# Minibinder design against a Pseudomonadota lysozyme

The target is a lysozyme from Pseudomonadota.

Target sequence: MLKNVIQTAIEPALALLPARMKSKKAVVMMLAIGLQESRFIHRRQIKGPARGLWQFESGGGVRGVLNFHTTAHLAKNIALERIGTADRAAIYNALEHDDVLAAVFARLLLWTDPRSLPVLGDVQAAWDLYLRTWRPGKPHRHTWDALYQQALKAVADYE

Starting binder: MEKLKFLGEITYKSKFLPNKYRRARLYKAEESNKYKIEYFNLKTSEKDAEEEFVVELDFDSKEELIEFLSDNREVLGALLEFLKKQE

Modelled complex:
Amino acid sequence: MLKNVIQTAIEPALALLPARMKSKKAVVMMLAIGLQESRFIHRRQIKGPARGLWQFESGGGVRGVLNFHTTAHLAKNIALERIGTADRAAIYNALEHDDVLAAVFARLLLWTDPRSLPVLGDVQAAWDLYLRTWRPGKPHRHTWDALYQQALKAVADYE
Amino acid sequence: MEKLKFLGEITYKSKFLPNKYRRARLYKAEESNKYKIEYFNLKTSEKDAEEEFVVELDFDSKEELIEFLSDNREVLGALLEFLKKQE
Repeated sequence: MLKNVIQTAIEPALALLPARMKSKKAVVMMLAIGLQESRFIHRRQIKGPARGLWQFESGGGVRGVLNFHTTAHLAKNIALERIGTADRAAIYNALEHDDVLAAVFARLLLWTDPRSLPVLGDVQAAWDLYLRTWRPGKPHRHTWDALYQQALKAVADYE
Repeated sequence: MEKLKFLGEITYKSKFLPNKYRRARLYKAEESNKYKIEYFNLKTSEKDAEEEFVVELDFDSKEELIEFLSDNREVLGALLEFLKKQE
């Protein structure tokens, strides 16, 4: 399950991004957040605006990536290449079913935080980064530790 | 509105969208150290192909532009040569 997400979404996404954005720390964060947001099963929030495996909102994380100086250039270029436009609404709609583009935006949203990525195993720093970047309306902390450990194991086993 | 000096452009085939071409056009602001790339969609690779404007990227410095072009060298690398020629 998580191996398939790495192979089909995360690795292709990181291959579209500069090499400095590719690391085990980034993959662990992307897996943990996707598990927390959708379990990598649900691409559409029931009765709500969140879309895709990382549950992006047009005026939330999508806008955040597109308005942050360094991520905006990469996001617009990659969206242009993949879907022919850099329009925010078009990108938002595409994230529901383009898992590679969704993973690109997830990695870039993490990049908007000025701190280094948490060291592997620092579950609290990983949670704090998730809160600062995704800003969930109802942060469900009680699920995080188990999901974070699943992400760590998946990255360790993937090699 | 700041005047822009044309530095050069490239036309390339879309990797992900069949039968689509794209043009990236590079400018330097004449009164500041700022740069701009305009992107257009094209139906053909011909120089006089009809341009459909898509998006522009604004760069606050030459260094920022160089980093972006270097990060996208496979497609945009030729734009670095236009920067060298405009010195």

All structures and outcomes here are computed rather than measured, so every statement about binding is a prediction from a modeled interface.

## 1. Position 14

The first mutant changes S to N at binder position 14, and predicted binding is weaker. S14, on the first strand, only grazes the target's E81. The larger amide also brushes target L80 but makes no firm contact, so the contacts do not explain the decline. The starting design remains the baseline, the best design so far.

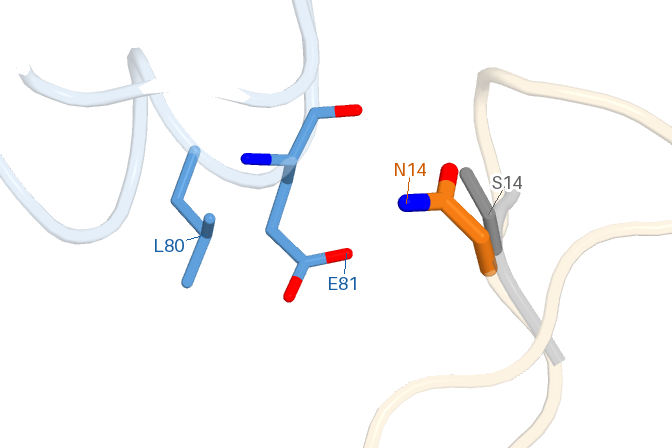
S to N at position 14 near target L80 and E81, with the old side chain gray, the new one orange and target residues blue. In every panel, a dashed line is a polar contact in that particular model; the description keeps to bonds found in a majority of the models.

## 2. Positions 60 and 64

With D to E at position 60 and E to Q at position 64, predicted binding is about the same. Either acid at loop position 60 only skims the target's H69. On the binder's helix, Q64 still rests against target H73, but trades the hydrogen bond to H69 for one to the backbone of T70.

Elsewhere, binder V55 gains contact with target L80, while binder Y12 leaves target E81 and binder R22 loses its backbone bond to L80. These shifts may offset one another. Neither substitution is kept.

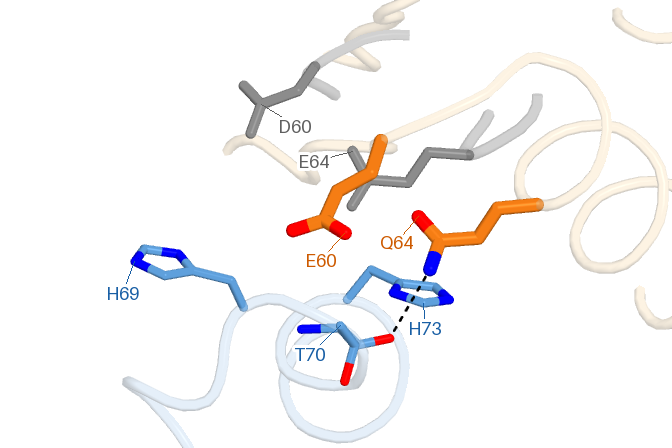
D to E at position 60 and E to Q at position 64, with target H69, T70 and H73.

## 3. Positions 57 and 71

Combining L to I at position 57 with D to E at position 71 makes predicted binding far weaker, and the binder has no reliable placement. In the baseline, L57 on the fourth strand lies against target H73 and K76, while helix residue D71 touches target P18 and forms a salt bridge with R20. Earlier branching at 57 or a longer acid at 71 could spoil the fit, but their effects cannot be separated.

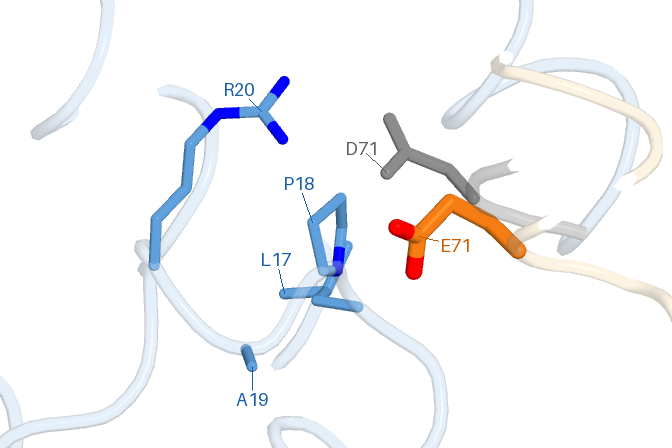
D to E at position 71, with target L17, P18, A19 and R20.

## 4. Positions 41 and 85

This mutant carries N to L at position 41 and K to E at position 85. Predicted binding is much weaker, with no dependable complex. N41, on the third strand, hydrogen-bonds to the backbone of target G84, which a leucine side chain cannot do. Binder K85 has no consistent target contact, so the lost bond is the more obvious suspect, though the charge reversal may also matter.

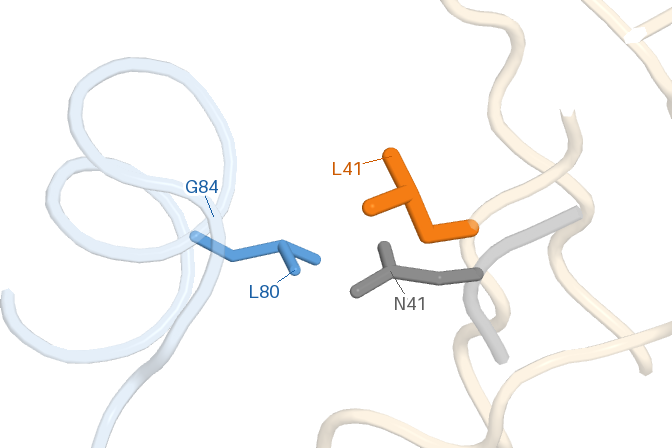
N to L at position 41, with target L80 and G84.

## 5. Position 22

Changing R to I at position 22 gives stronger predicted binding. On the second strand, R22 lies against target L80 and E81, hydrogen-bonding to the backbone of L80 and forming a salt bridge with E81. I22 gives up the polar interactions but stays against both residues.

The binder's nearby loop also engages further, with F16 reaching target L16 and L17 reaching target R82, although binder V54 loses target L80. A compact hydrophobic side chain may suit this spot better than a flexible charged one and let the loop settle closer. This mutant becomes the baseline.

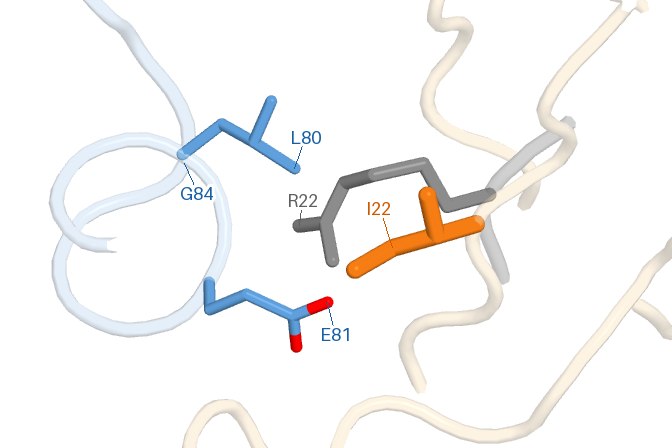
R to I at position 22, with target L80, E81 and G84.

## 6. Position 68

Predicted binding is far weaker after F to D at position 68, and the docking becomes uncertain. The ring of F68 extends from the binder's helix to cover target H73 and N77. Aspartate probably leaves that surface uncovered and puts a charge where it is costly to bury.

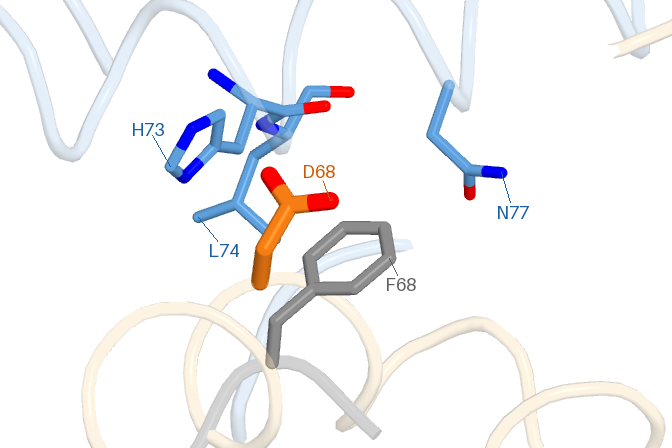
F to D at position 68, overlaid on the baseline's pose, with target H73, L74 and N77.

## 7. Positions 16 and 55

Pairing F to W at position 16 with V to A at position 55 leaves predicted binding much weaker, without a trustworthy binding mode. Loop residue F16 nestles among target L16, E81 and R82, and V55 on the fourth strand touches target A86. Tryptophan may be too bulky for its site, alanine may be too short, or both.

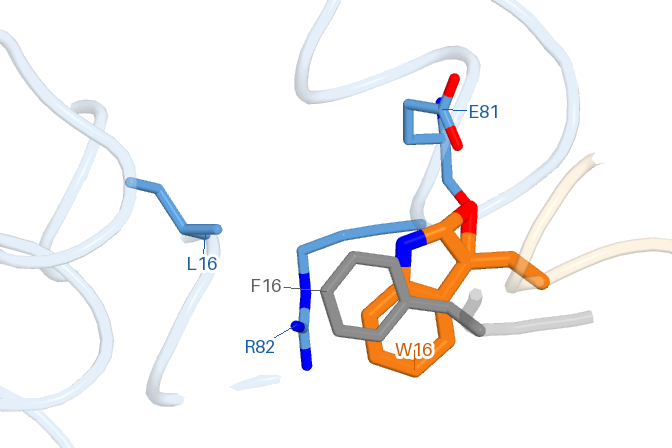
F to W at position 16, with target L16, E81 and R82.

## 8. Position 12

For Y to L at position 12, predicted binding is far weaker and no clear complex emerges. Y12, on the first strand, leans on target E81 and hydrogen-bonds to it. Leucine has neither the ring nor the hydroxyl. The loss could act directly at E81 or through the shape of the binder's sheet and adjoining loop.

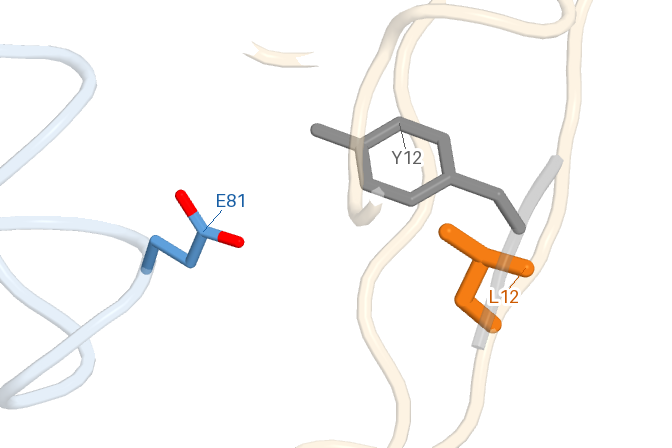
Y to L at position 12, with target E81.

## 9. Positions 25 and 55

Here R to K at position 25 accompanies V to A at position 55, and predicted binding is much weaker, with the binder's position unresolved. R25, on the second strand, makes no lasting target contact, whereas V55 meets target A86. Alanine at 55 is shared with mutant 7, which casts suspicion on the smaller side chain, but neither mutant tests it alone.

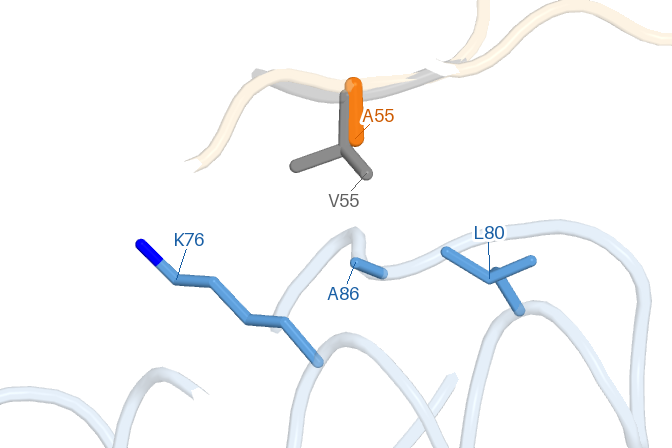
V to A at position 55, overlaid on the baseline's pose, with target K76, L80 and A86.

## 10. Position 59

Substituting F to H at position 59 yields far weaker predicted binding and no convincing pose. F59, on the fourth strand, sits against target H73 together with binder L57, E64 and F68. Histidine is still aromatic, but it is smaller and more polar, which suggests that this cluster depends on hydrophobic bulk.

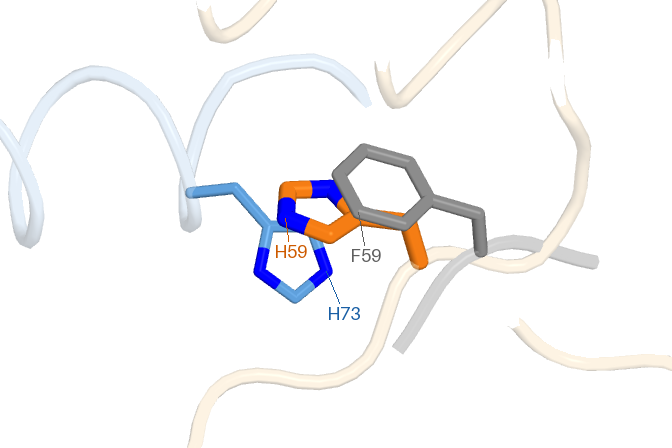
F to H at position 59, with target H73.

## 11. Position 68

With F to L at position 68, predicted binding is much weaker and the binder cannot be placed reliably. Leucine preserves hydrophobicity, so that property alone seems insufficient here. Together with the aspartate mutant, this points to the reach and flat face of a ring against target H73 and N77.

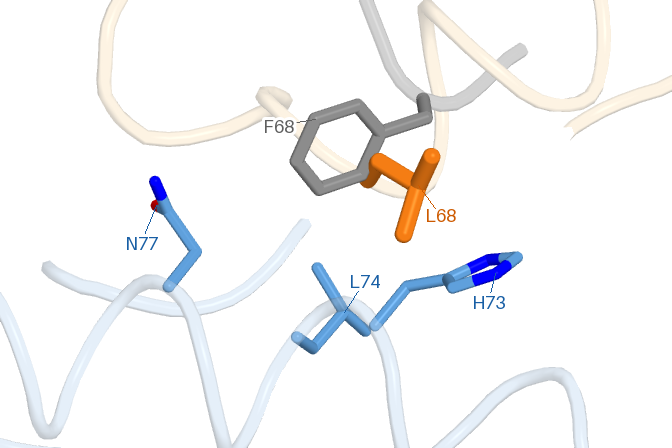
F to L at position 68, overlaid on the baseline's pose, with target H73, L74 and N77.

## 12. Position 54

The substitution V to N at position 54 makes predicted binding far weaker, leaving the arrangement of the complex in doubt. In this baseline, V54 on the fourth strand rests against target T85. Asparagine is more polar and less inclined to form a strand, so it may disturb both the contact and the backbone that presents it.

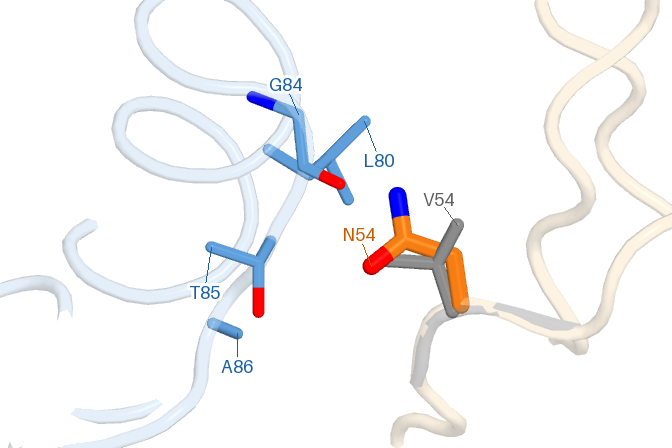
V to N at position 54, overlaid on the baseline's pose, with target L80, G84, T85 and A86.

## 13. Position 68

Predicted binding is stronger with F to Y at position 68. Tyrosine keeps the ring against target H73 and N77 and adds a hydrogen bond to N77. Binder Y12 meanwhile stops leaning on target E81, though it retains its hydrogen bond.

The results at 68 suggest that the ring is the main requirement and that a hydroxyl suits the polar amide beside it. This mutant, which also carries I22, is the new baseline.

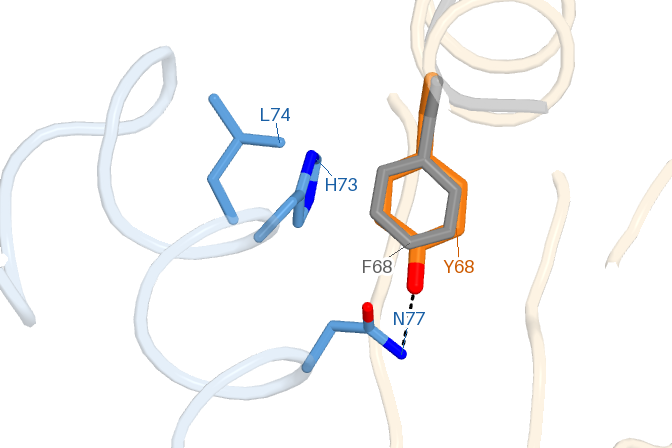
F to Y at position 68, with target H73, L74 and N77.

## 14. Position 39

Changing Y to L at position 39 produces much weaker predicted binding, with no credible docked structure. From the third strand, Y39 hydrogen-bonds to target N77 and lies against target L80. Leucine cannot make the bond and may be too short for the nonpolar contact, and this mutant does not distinguish the two losses.

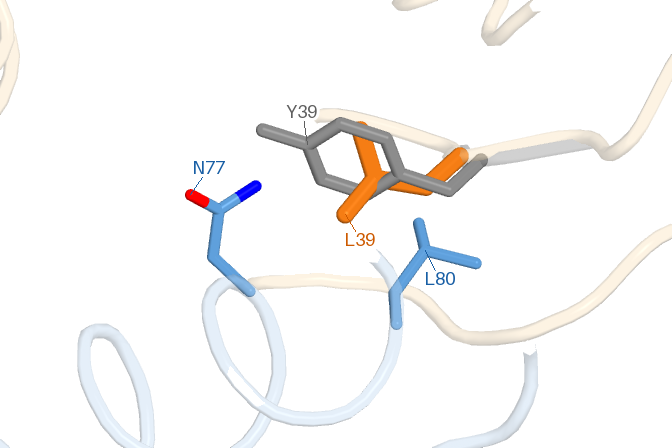
Y to L at position 39, with target N77 and L80.

## 15. Position 55

After V to M at position 55, predicted binding is weaker. The longer side chain reaches target K76 and L80 in place of A86. Binder K15 gains a backbone hydrogen bond to target E81, and binder N72 bonds to target N77, but binder Y12 loses its bond to E81 and binder V54 leaves target T85. Methionine seems to shift the fit at the expense of the target's loop at 85 and 86. Valine stays.

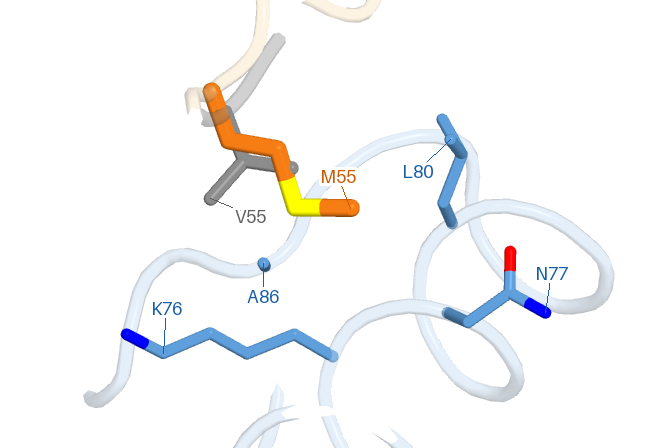
V to M at position 55, with target K76, N77, L80 and A86.

## 16. Position 67

The mutant with E to Y at position 67 has far weaker predicted binding and no well-defined pose. E67, on the binder's helix, forms a salt bridge with target R20. Tyrosine removes the charge and introduces a bulky ring, and this mutant alone cannot show which matters more.

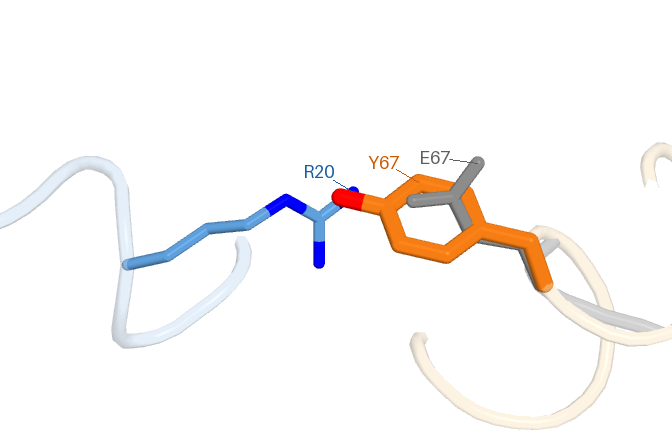
E to Y at position 67, overlaid on the baseline's pose, with target R20.

## 17. Position 54

With V to E at position 54, predicted binding is much weaker, and the model finds no dependable fit. Glutamate replaces the small nonpolar group against target T85 with a longer, charged one. Asparagine fares similarly, so the common problem is probably polarity or the loss of valine's strand-favoring branched shape.

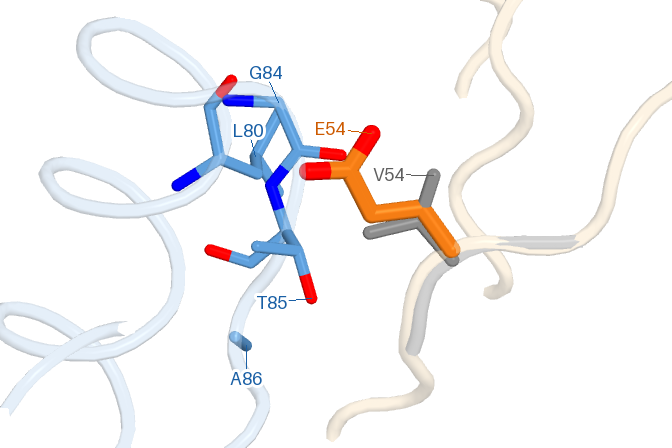
V to E at position 54, overlaid on the baseline's pose, with target L80, G84, T85 and A86.

## 18. Positions 15 and 67

Together, K to R at position 15 and E to Q at position 67 give stronger predicted binding. Loop residue K15 hardly reaches target E81, whereas R15 lies against it, forms a salt bridge and adds a backbone hydrogen bond. Q67 gives up the salt bridge with target R20 and only brushes it.

Binder S14 now bonds to the backbone of target E81, and binder N72 to target N77. Binder Y12 loses its bond to E81, and binder Y39 and Y68 lose theirs to N77. The closer grip on E81 plausibly drives the gain, but neither substitution is tested alone. The salt bridge at 67 appears dispensable here, hinting that bulk is the trouble with tyrosine there. Both substitutions are kept.

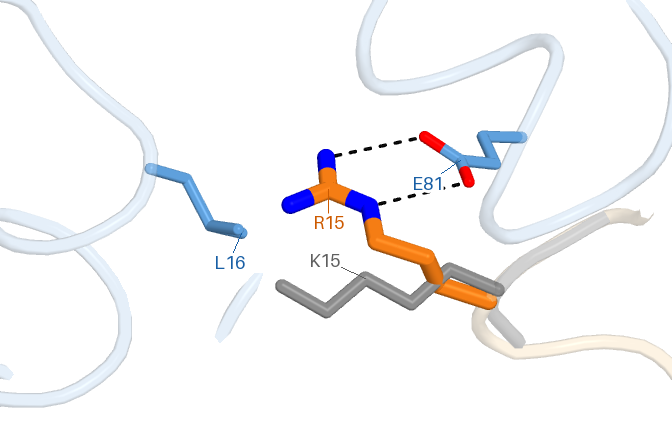
K to R at position 15, with target L16 and E81.

## What the predictions favor

The best design overall is mutant 18, which differs from the start by R15, I22, Q67 and Y68. Its modeled interface is confident, and its predicted binding is far stronger than the starting design's.

Final binder: MEKLKFLGEITYKSRFLPNKYIRARLYKAEESNKYKIEYFNLKTSEKDAEEEFVVELDFDSKEELIQYLSDNREVLGALLEFLKKQE

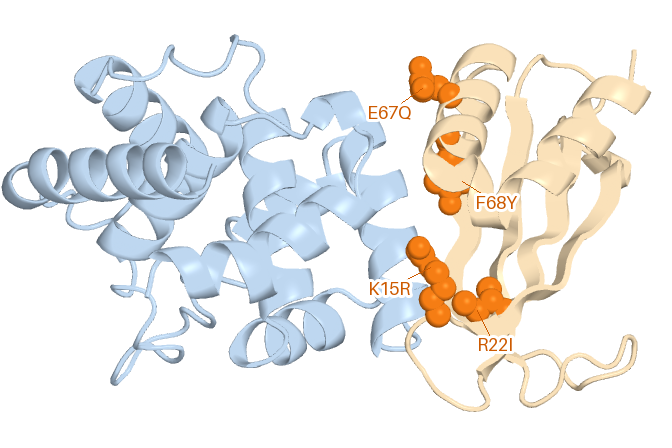
The final complex, with the target pale blue, the binder pale orange and side chains that differ from the start as orange spheres.

The predictions favor hydrophobic and aromatic cover along the target's helical surface from H73 to I83. Around target H73 and N77, the binder uses L57, F59 and a ring at 68, preferably tyrosine. Target L80 is covered by binder I22, Y39 and V54, and small branched side chains at 54 and 55 suit target T85 and A86. Binder F16 and L17 add contact around target R82.

Polar contacts surround this core. Binder S14 and R15 hold target E81, N41 bonds to the backbone of target G84, D58 and E64 engage target H69 and H73, D71 pairs with target R20, and N72 bonds to target N77. Individual hydrogen bonds shift between designs, so preserving ring shape looks like the safer guide. Even Y12, which has no firm target contact in the final model, is best retained.

The models argue against leucine in place of the rings at 12, 39 and 68, aspartate at 68, histidine at 59, polar side chains at 54, and tyrosine at 67. Asparagine at 14 and methionine at 55 carry smaller predicted penalties.